# Fitting antibody loops to a charged helical surface

A helical surface crowded with arginines and carboxylates poses an awkward chemical problem. Charged groups give up water reluctantly, and a side chain that pairs with one may be repelled by its neighbor. The site considered here, on a plasmid mobilization protein from Actinomycetes, mixed such charges with glycines and a few nonpolar residues.

Target sequence: MSVRLGDDEIAELRSAAELAGLRLSGYIAEAALAAARNTRPPMHDPLRDCLMEVLSAETQLRRVGGNLNQAVAALHATGTAPAWLEHALGATMRVVARVDETIDALGRHIDRADRRRQRDRRPPST

Starting antibody Fv: VH: QVQLVESGGGLIQPGGSLRLSCAVSGFEVDEARMTWVRQAPGKGLEWVSVIKQSGRTYYADSVVGRFTISRDNSKNTLYLQMNSLRAEDTAVYYCASHDPNKPQSYGLAYWGQGTLVTVSS VL: DIQMTQSPSTLSASVGDRVTITCRASQSVYDFLAWYQQKPGKAPKLLIYDAKKLQSGVPSRFSGSGSGTEFTLTISSLQPDDFATYYCQQSLGGYPWTFGQGTKVDIK

Here is the predicted structure of the unmutated complex.
Amino acid sequence: MSVRLGDDEIAELRSAAELAGLRLSGYIAEAALAAARNTRPPMHDPLRDCLMEVLSAETQLRRVGGNLNQAVAALHATGTAPAWLEHALGATMRVVARVDETIDALGRHIDRADRRRQRDRRPPST
Amino acid sequence: QVQLVESGGGLIQPGGSLRLSCAVSGFEVDEARMTWVRQAPGKGLEWVSVIKQSGRTYYADSVVGRFTISRDNSKNTLYLQMNSLRAEDTAVYYCASHDPNKPQSYGLAYWGQGTLVTVSS
Amino acid sequence: DIQMTQSPSTLSASVGDRVTITCRASQSVYDFLAWYQQKPGKAPKLLIYDAKKLQSGVPSRFSGSGSGTEFTLTISSLQPDDFATYYCQQSLGGYPWTFGQGTKVDIK
């Protein structure tokens, strides 16, 4: 199967494919299928990538907090956990809560910005 | 000033579906962690689900896969779609949120008056 | 999941009494603990958040104490308006959030 495209059209599709992390033919196939399915084509959004990395970091921090909580529980069972360790863990969990709220604030702003862009690009009804 | 009003409760057969609504006044529905809490007759409180400001959602194990929390910012309304309903889902369902002006406070400062869902044959 | 256990399940008290309700967590929830009051046919009302902080509009006879796994709600001088059921709730990061089973405070 072949498709005729001008040089400018090919350049635009190559740029879109590179941003989506796909080979040109893979991007064209997925974009065409998205159009047929009335879904979004493959896209790169640097802010969404940043949000995804911050979410991954939050997940790792929650796992560290859980592991430390289990370690403190084991220390209490032996009668050796000092009070400063409990306070340090509590302060750490408050930092995790602050990061979580920052993620939600960032995510809300990204979502509101996306909705404004979608409104601005919508064609008038016919 | 702040008001949460639930609606959509009623009597339904097991296996049926209902959609609960919570109309939010006094703040935008995406400014807060919007929460569903239920209470079976004569029983205690049970956390059901939350939708956070970013749109992230979490569910109690007892409802995951059957219930869907969502919101519509244009209507300033929170929703709970309940599918495959069971007798143990019979409860008063409350809409609740923390104070959006205290984002790191997790206490549920605002509550609606609840809507009753009864699942029986 | 973190289980929250309240004691006692019920208590009887007279106006003017000092009332103490205890909440125990199955693992440390640090200070991520709230207390609620509920009267029959009404929604719960937040009393205490972050273990010890009094919610706006709540009378100063209510106080919270504790951290980690053991928490206490105290009513220093019980009033007629305080006959209700009380719930503790943990909100340590992650989900689910869980409530205690409740403590009913009845008139003696």

All structures, and the effect of every swap on binding, were computed by a prediction model rather than measured. Antibody residues carry the prefix H: (heavy chain) or L: (light chain), and target residues have none. Numbering is sequential along each chain. Each design was made from, and compared with, the best so far, called the working design.

## Design 1: H:K52I, H:R56Y, L:D31Q

Combining H:K52I and H:R56Y in CDR-H2 with L:D31Q in CDR-L1 greatly reduced predicted binding. H:K52 and H:R56 had both formed salt bridges with D100 and D104, H:R56 had also reached E58, and L:D31 had paired with R94. The variant could not be placed reliably, plausibly because three complementary charges vanished together. The starting antibody remained the working design.

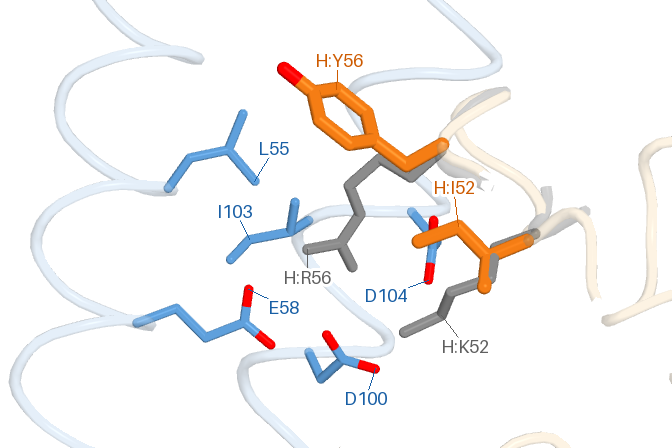
H:R56Y and H:K52I are laid onto the earlier pose near E58, D100 and D104, with old side chains gray, new ones orange and target residues blue. Here and below, any dashes link polar atoms that lie close in one sampled model; the text goes by what most predictions agree on, which may be fewer bonds.

## Design 2: H:Q53P, H:Q104L, L:Y30I

Predicted binding improved with H:Q53P, H:Q104L and L:Y30I. In CDR-H2, H:P53 gave up a hydrogen bond to E101 and lay against R108 as well as D104. In CDR-H3, H:L104 touched A97, R98 and E101, where glutamine had met only R98. L:I30 lost tyrosine's hydrogen bond to N69 but still covered L89, G90 and M93. Broader packing may have outweighed the lost polar contacts. All three swaps were carried forward.

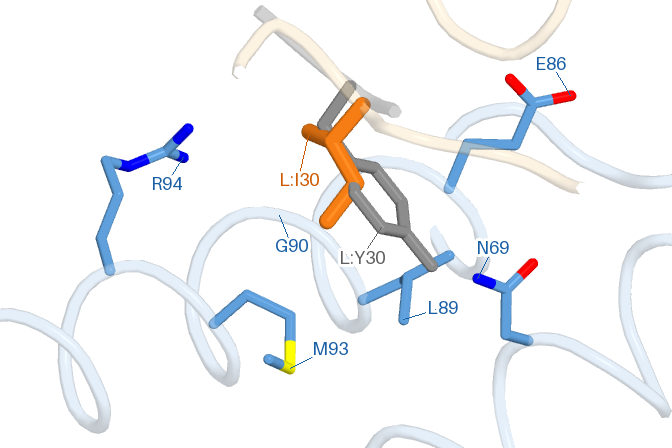
L:Y30I is shown beside N69, L89, G90 and M93.

## Design 3: H:E28N, H:D30Y

The CDR-H1 swaps H:E28N and H:D30Y made predicted binding much weaker. Both carboxylates had paired with R108 and R112. Asparagine now only grazed R115, while tyrosine rested on D111. H:S54 also lost its hydrogen bonds to D104, suggesting that the disturbance spread into the neighboring loop. Neither swap was kept.

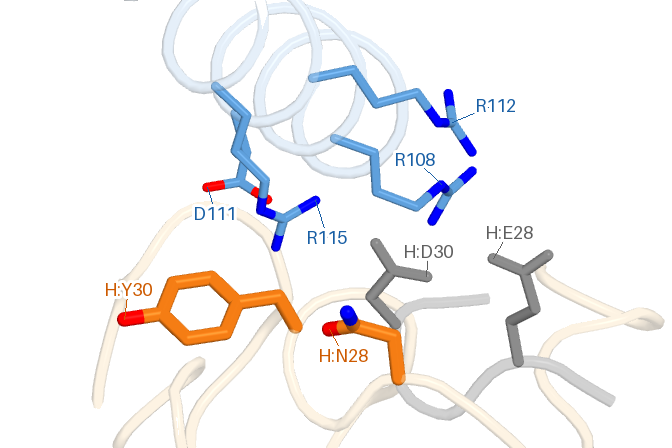
H:D30Y and H:E28N appear with R108, D111, R112 and R115.

## Design 4: H:E28D, H:P103L, H:Y106K

With H:E28D and the CDR-H3 swaps H:P103L and H:Y106K, computed binding went down sharply. H:E28 had bridged to R108 and R112, H:P103 had rested on E101, and H:Y106 had brushed A97 and D100. Replacing proline may have loosened CDR-H3, but no trustworthy complex emerged to show this. The design was dropped.

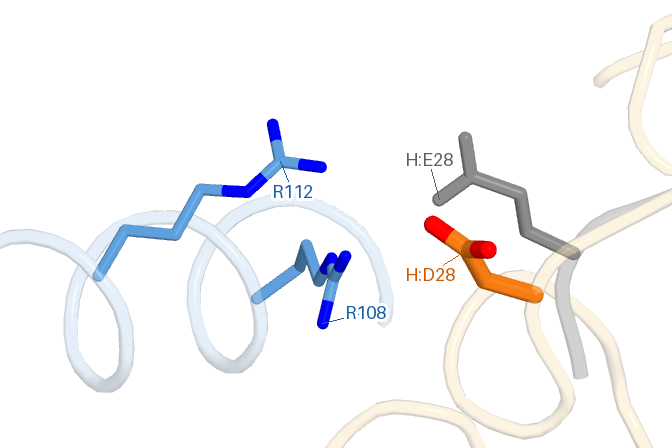
H:E28D is drawn with R108 and R112.

## Design 5: H:S54P, H:R56L, L:S28G

Together, H:S54P, H:R56L and L:S28G reduced predicted binding. Proline touched L51, G107 and I110 but, lacking a hydroxyl and a backbone NH, could not reproduce serine's hydrogen bonds to D104. Leucine kept arginine's contact with target L55 but none of its salt bridges. L:G28 preserved a backbone hydrogen bond to N69, so the heavy-chain swaps were the likelier cause. All three were discarded.

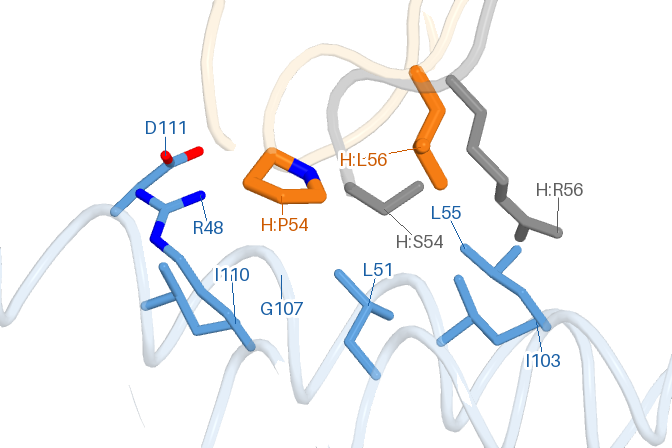
H:S54P and H:R56L are shown near target L51, L55, G107 and I110, with the old binder laid onto the new pose.

## Design 6: H:R33A, H:P103I, L:F32Y

Predicted binding was far weaker after H:R33A, H:P103I and L:F32Y. Previously, H:R33 in CDR-H1 had just reached D104, H:P103 had met E101, and L:F32 in CDR-L1 had leaned on M93. The variant's position was too uncertain to assign new contacts. Like design 4, it lacked H:P103, which hinted at a structural role for that proline without isolating it. The working design stood.

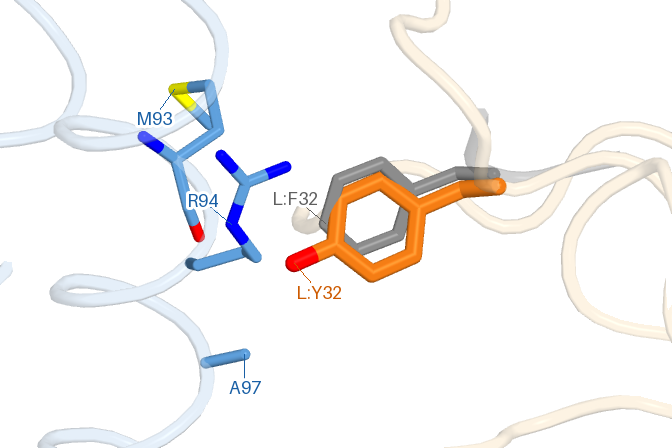
L:F32Y is laid onto the earlier pose beside M93, R94 and A97.

## Design 7: H:S54G, H:Y106L, L:I30L

Swapping in H:S54G, H:Y106L and L:I30L lowered computed binding substantially. Glycine held D104 through the backbone alone, without serine's side-chain hydrogen bond. H:L106 lost tyrosine's faint contacts, and L:L30 touched L89 and M93 but no longer G90. Several small losses of fit may have added up, though they did not clearly explain so large a fall. None of the swaps was retained.

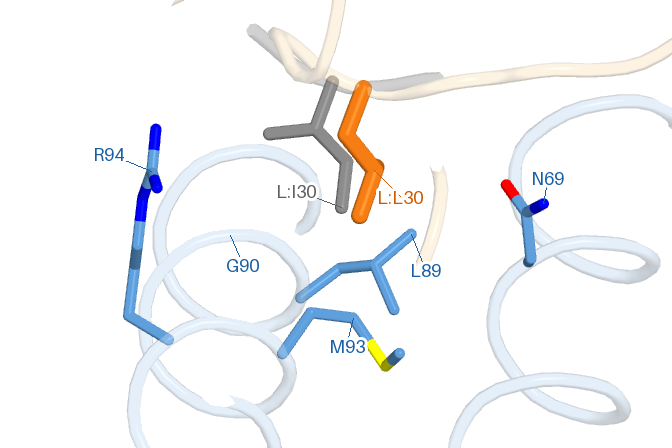
L:I30L appears alongside L89, G90 and M93.

## Design 8: H:R33H, L:L92G

H:R33H and the CDR-L3 swap L:L92G left predicted binding essentially unchanged. Histidine skimmed D100 and D104, much as arginine had skimmed D104, and glycine gave up leucine's packing against M93. Neither original side chain seemed indispensable, although a regained salt bridge between H:K52 and D104 may have offset losses. The working design stayed as it was.

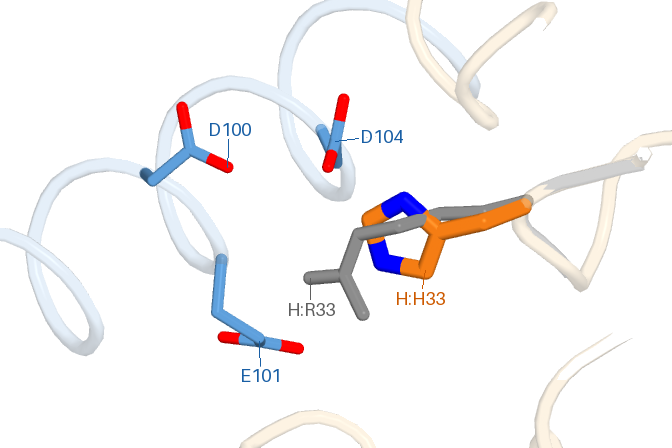
H:R33H is shown with D100, E101 and D104.

## Design 9: H:E31T, H:P53D

The pair H:E31T and H:P53D sent computed binding steeply down. H:E31 in CDR-H1 had lain against R108, and H:P53 against D104 and R108. No dependable pose was obtained, but aspartate would probably have brought a negative charge close to D104 while removing proline's restraint on the loop. Both swaps were set aside.

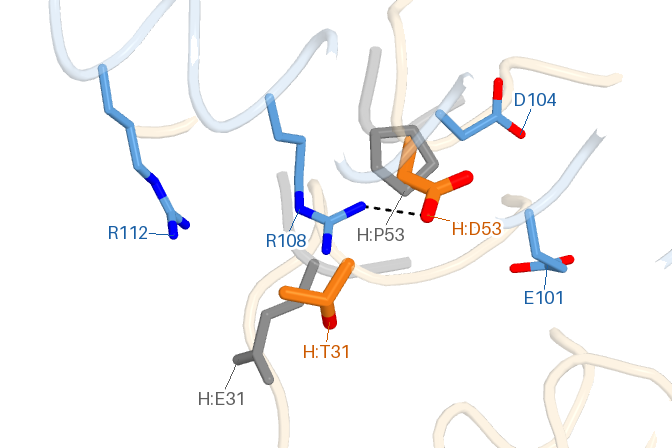
H:P53D and H:E31T are drawn among E101, D104, R108 and R112.

## Design 10: H:P53S, H:Y106R, L:L92Q

A large reduction in predicted binding followed H:P53S, H:Y106R and L:L92Q. Serine only brushed D104 and R108, where proline had packed, and glutamine similarly loosened the contact with M93. H:R106 grazed A97 without finding an acidic partner on the target. Salt bridges were both gained and lost elsewhere. Poorer packing and an unpaired charge may have contributed, and the design was rejected.

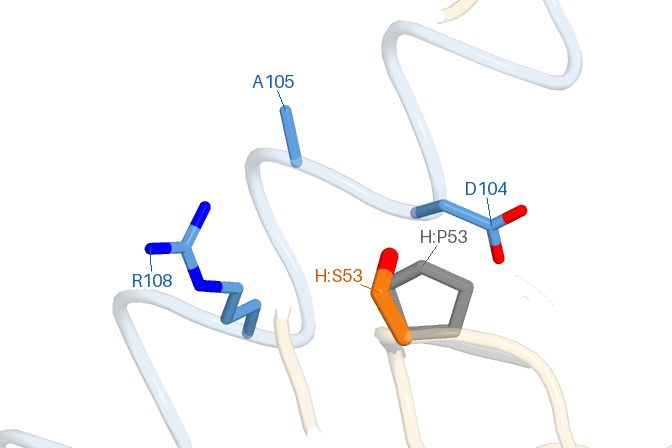
H:P53S appears beside D104, A105 and R108.

## Design 11: H:G55L, L:F32Y, L:G94W

Computed binding went up with H:G55L, L:F32Y and L:G94W. Two glycines that had made little or no contact became substantial side chains: H:L55 in CDR-H2 reached D111, and L:W94 in CDR-L3 covered G65, G66 and M93. Glycines leave a helix backbone exposed, which can suit a flat indole ring. L:Y32 touched M93 more lightly than phenylalanine had, and H:E28 lost its salt bridges, so the added packing was the likelier source of the gain. This became the working design.

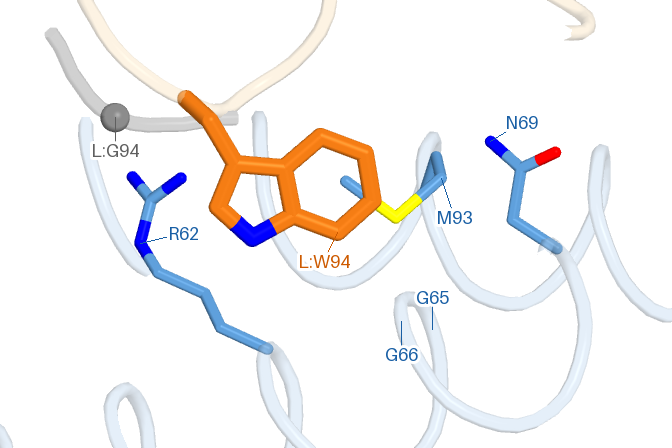
L:G94W is shown with R62, G65, G66, N69 and M93.

## Design 12: H:D30W, L:I30Y, L:L92I

Introducing H:D30W, L:I30Y and L:L92I weakened predicted binding greatly. Tryptophan spread across R108, D111 and R112 but forfeited aspartate's salt bridge to R112. L:Y30 hydrogen-bonded to R94 while leaving L89 and M93, whereas L:I92 kept leucine's contact with M93. The lost charge pair and poorer coverage of the nonpolar patch were both plausible causes. The swaps were not carried forward.

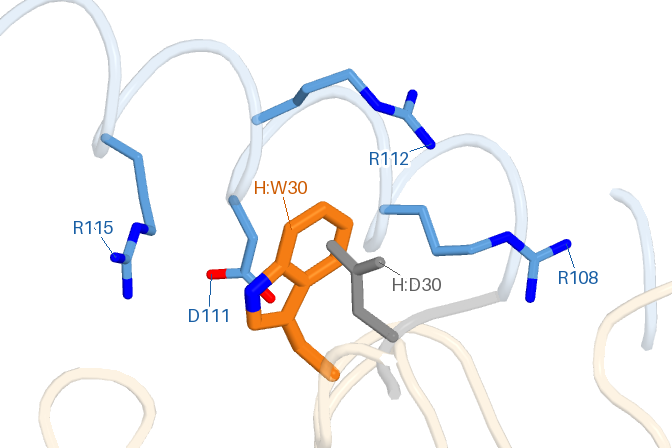
H:D30W is drawn near R108, D111, R112 and R115.

## Design 13: H:P53R, H:S54D

The adjacent swaps H:P53R and H:S54D gave much weaker predicted binding. Proline had rested on D104, and serine had hydrogen-bonded to it while also touching I103. The new contacts could not be assigned with confidence, but replacing a hydrogen-bond donor with a carboxylate would be expected to repel D104. Design 11 remained the working design.

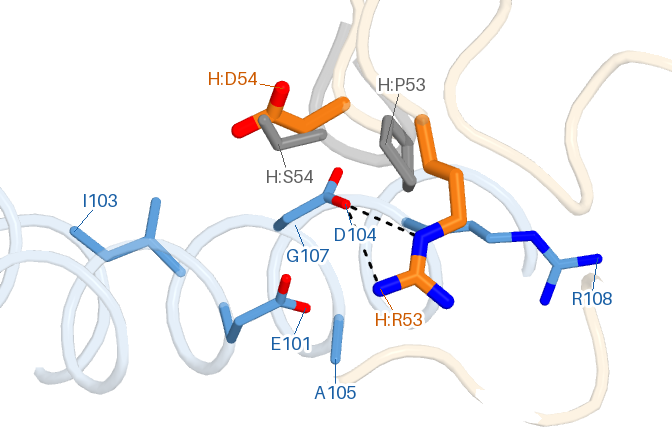
H:S54D and H:P53R appear with I103, D104, G107 and R108.

## Design 14: H:L104F, L:Y32F, L:W94G

When H:L104F was combined with the reversions L:Y32F and L:W94G, computed binding went down. H:F104 kept R98 and E101 but lost A97. L:F32 again leaned on M93, while L:G94 left G65 and G66 uncovered and only grazed R62. The result was consistent with a useful role for the tryptophan, though the other swaps could have contributed. All three were dropped.

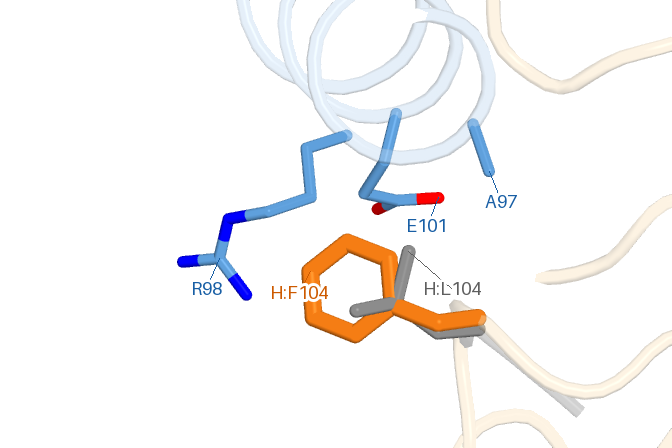
H:L104F is shown against A97, R98 and E101.

## Design 15: H:D30E, L:Q27N

Predicted binding was reduced by H:D30E together with the CDR-L1 swap L:Q27N. Glutamate made a backbone hydrogen bond with R108 but lost aspartate's salt bridge to R112, suggesting that length mattered as well as charge. H:L55 and H:R71 also lost contact with D111. L:N27 hydrogen-bonded to N69, which glutamine had scarcely reached. The pair was not adopted.

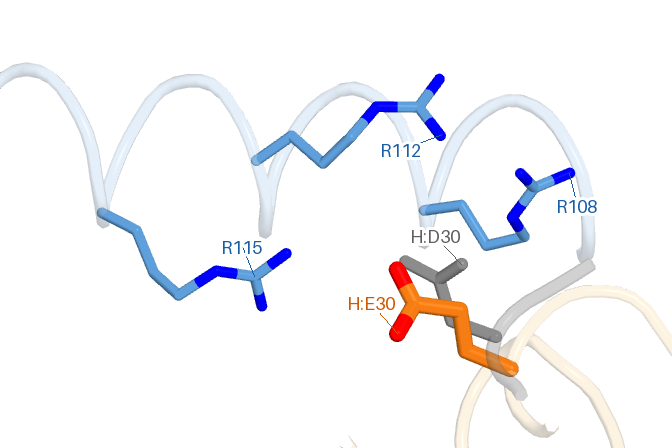
H:D30E appears beside R108, R112 and R115.

## Design 16: L:Q27N, L:L92V

Pairing L:Q27N with L:L92V made predicted binding stronger. Asparagine again hydrogen-bonded to N69, and L:W94 now packed against N69 too. Valine gave up leucine's contact with M93, so any benefit from it was presumably indirect. The comparison cast suspicion on H:D30E in design 15, although L:Q27N was never tested alone. Both swaps were kept.

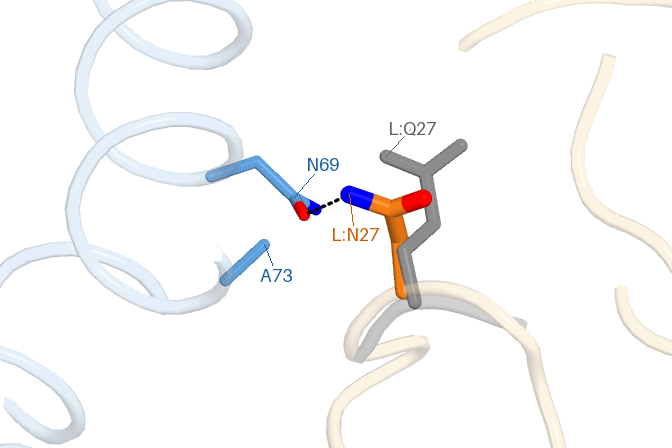
L:Q27N is drawn with N69 and A73.

## The resulting antibody

Design 16 was the best overall, with a confidently modelled interface and far stronger predicted binding than the start. It carried H:Q53P, H:G55L, H:Q104L, L:Q27N, L:Y30I, L:F32Y, L:L92V and L:G94W.

Final sequence: VH: QVQLVESGGGLIQPGGSLRLSCAVSGFEVDEARMTWVRQAPGKGLEWVSVIKPSLRTYYADSVVGRFTISRDNSKNTLYLQMNSLRAEDTAVYYCASHDPNKPLSYGLAYWGQGTLVTVSS VL: DIQMTQSPSTLSASVGDRVTITCRASNSVIDYLAWYQQKPGKAPKLLIYDAKKLQSGVPSRFSGSGSGTEFTLTISSLQPDDFATYYCQQSVGWYPWTFGQGTKVDIK

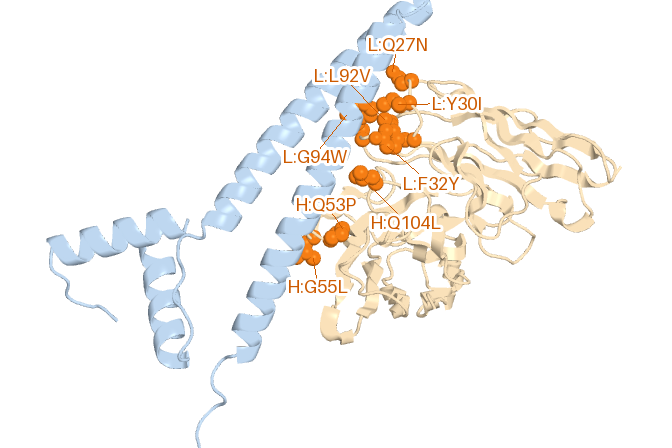
The whole final complex is shown with the target pale blue, the binder pale orange and side chains that differ from the start as orange spheres.

## What this target wants from a binder

Because swaps always came in groups, the preferences at single positions were inferences. At the acidic center, the predictions favored positive side chains, H:K52 facing D100 and H:R56 facing E58, D100 and D104, together with the small hydroxyl of H:S54 bonded to D104. At the basic edge they favored a short carboxylate, H:D30, beside R108 and R112. The salt bridges of H:E28 appeared dispensable.

Around these polar anchors, the predictions favored close nonpolar packing: H:P53 on D104 and R108, H:L55 on D111, H:P103 on E101, and H:L104 on A97 and R98. In the light chain, they favored branched L:I30 over L89, G90 and M93, a broad aromatic ring at L:W94 over G65 and G66, and hydrogen bonds to N69 from L:N27 and the backbone of L:S28.

The changes to avoid were removing the positive charges of CDR-H2 and replacing H:S54, H:D30, L:I30, H:P53 or H:P103. Every design that included one of them had weaker predicted binding, even when the replacement was as similar as glutamate for aspartate or leucine for isoleucine.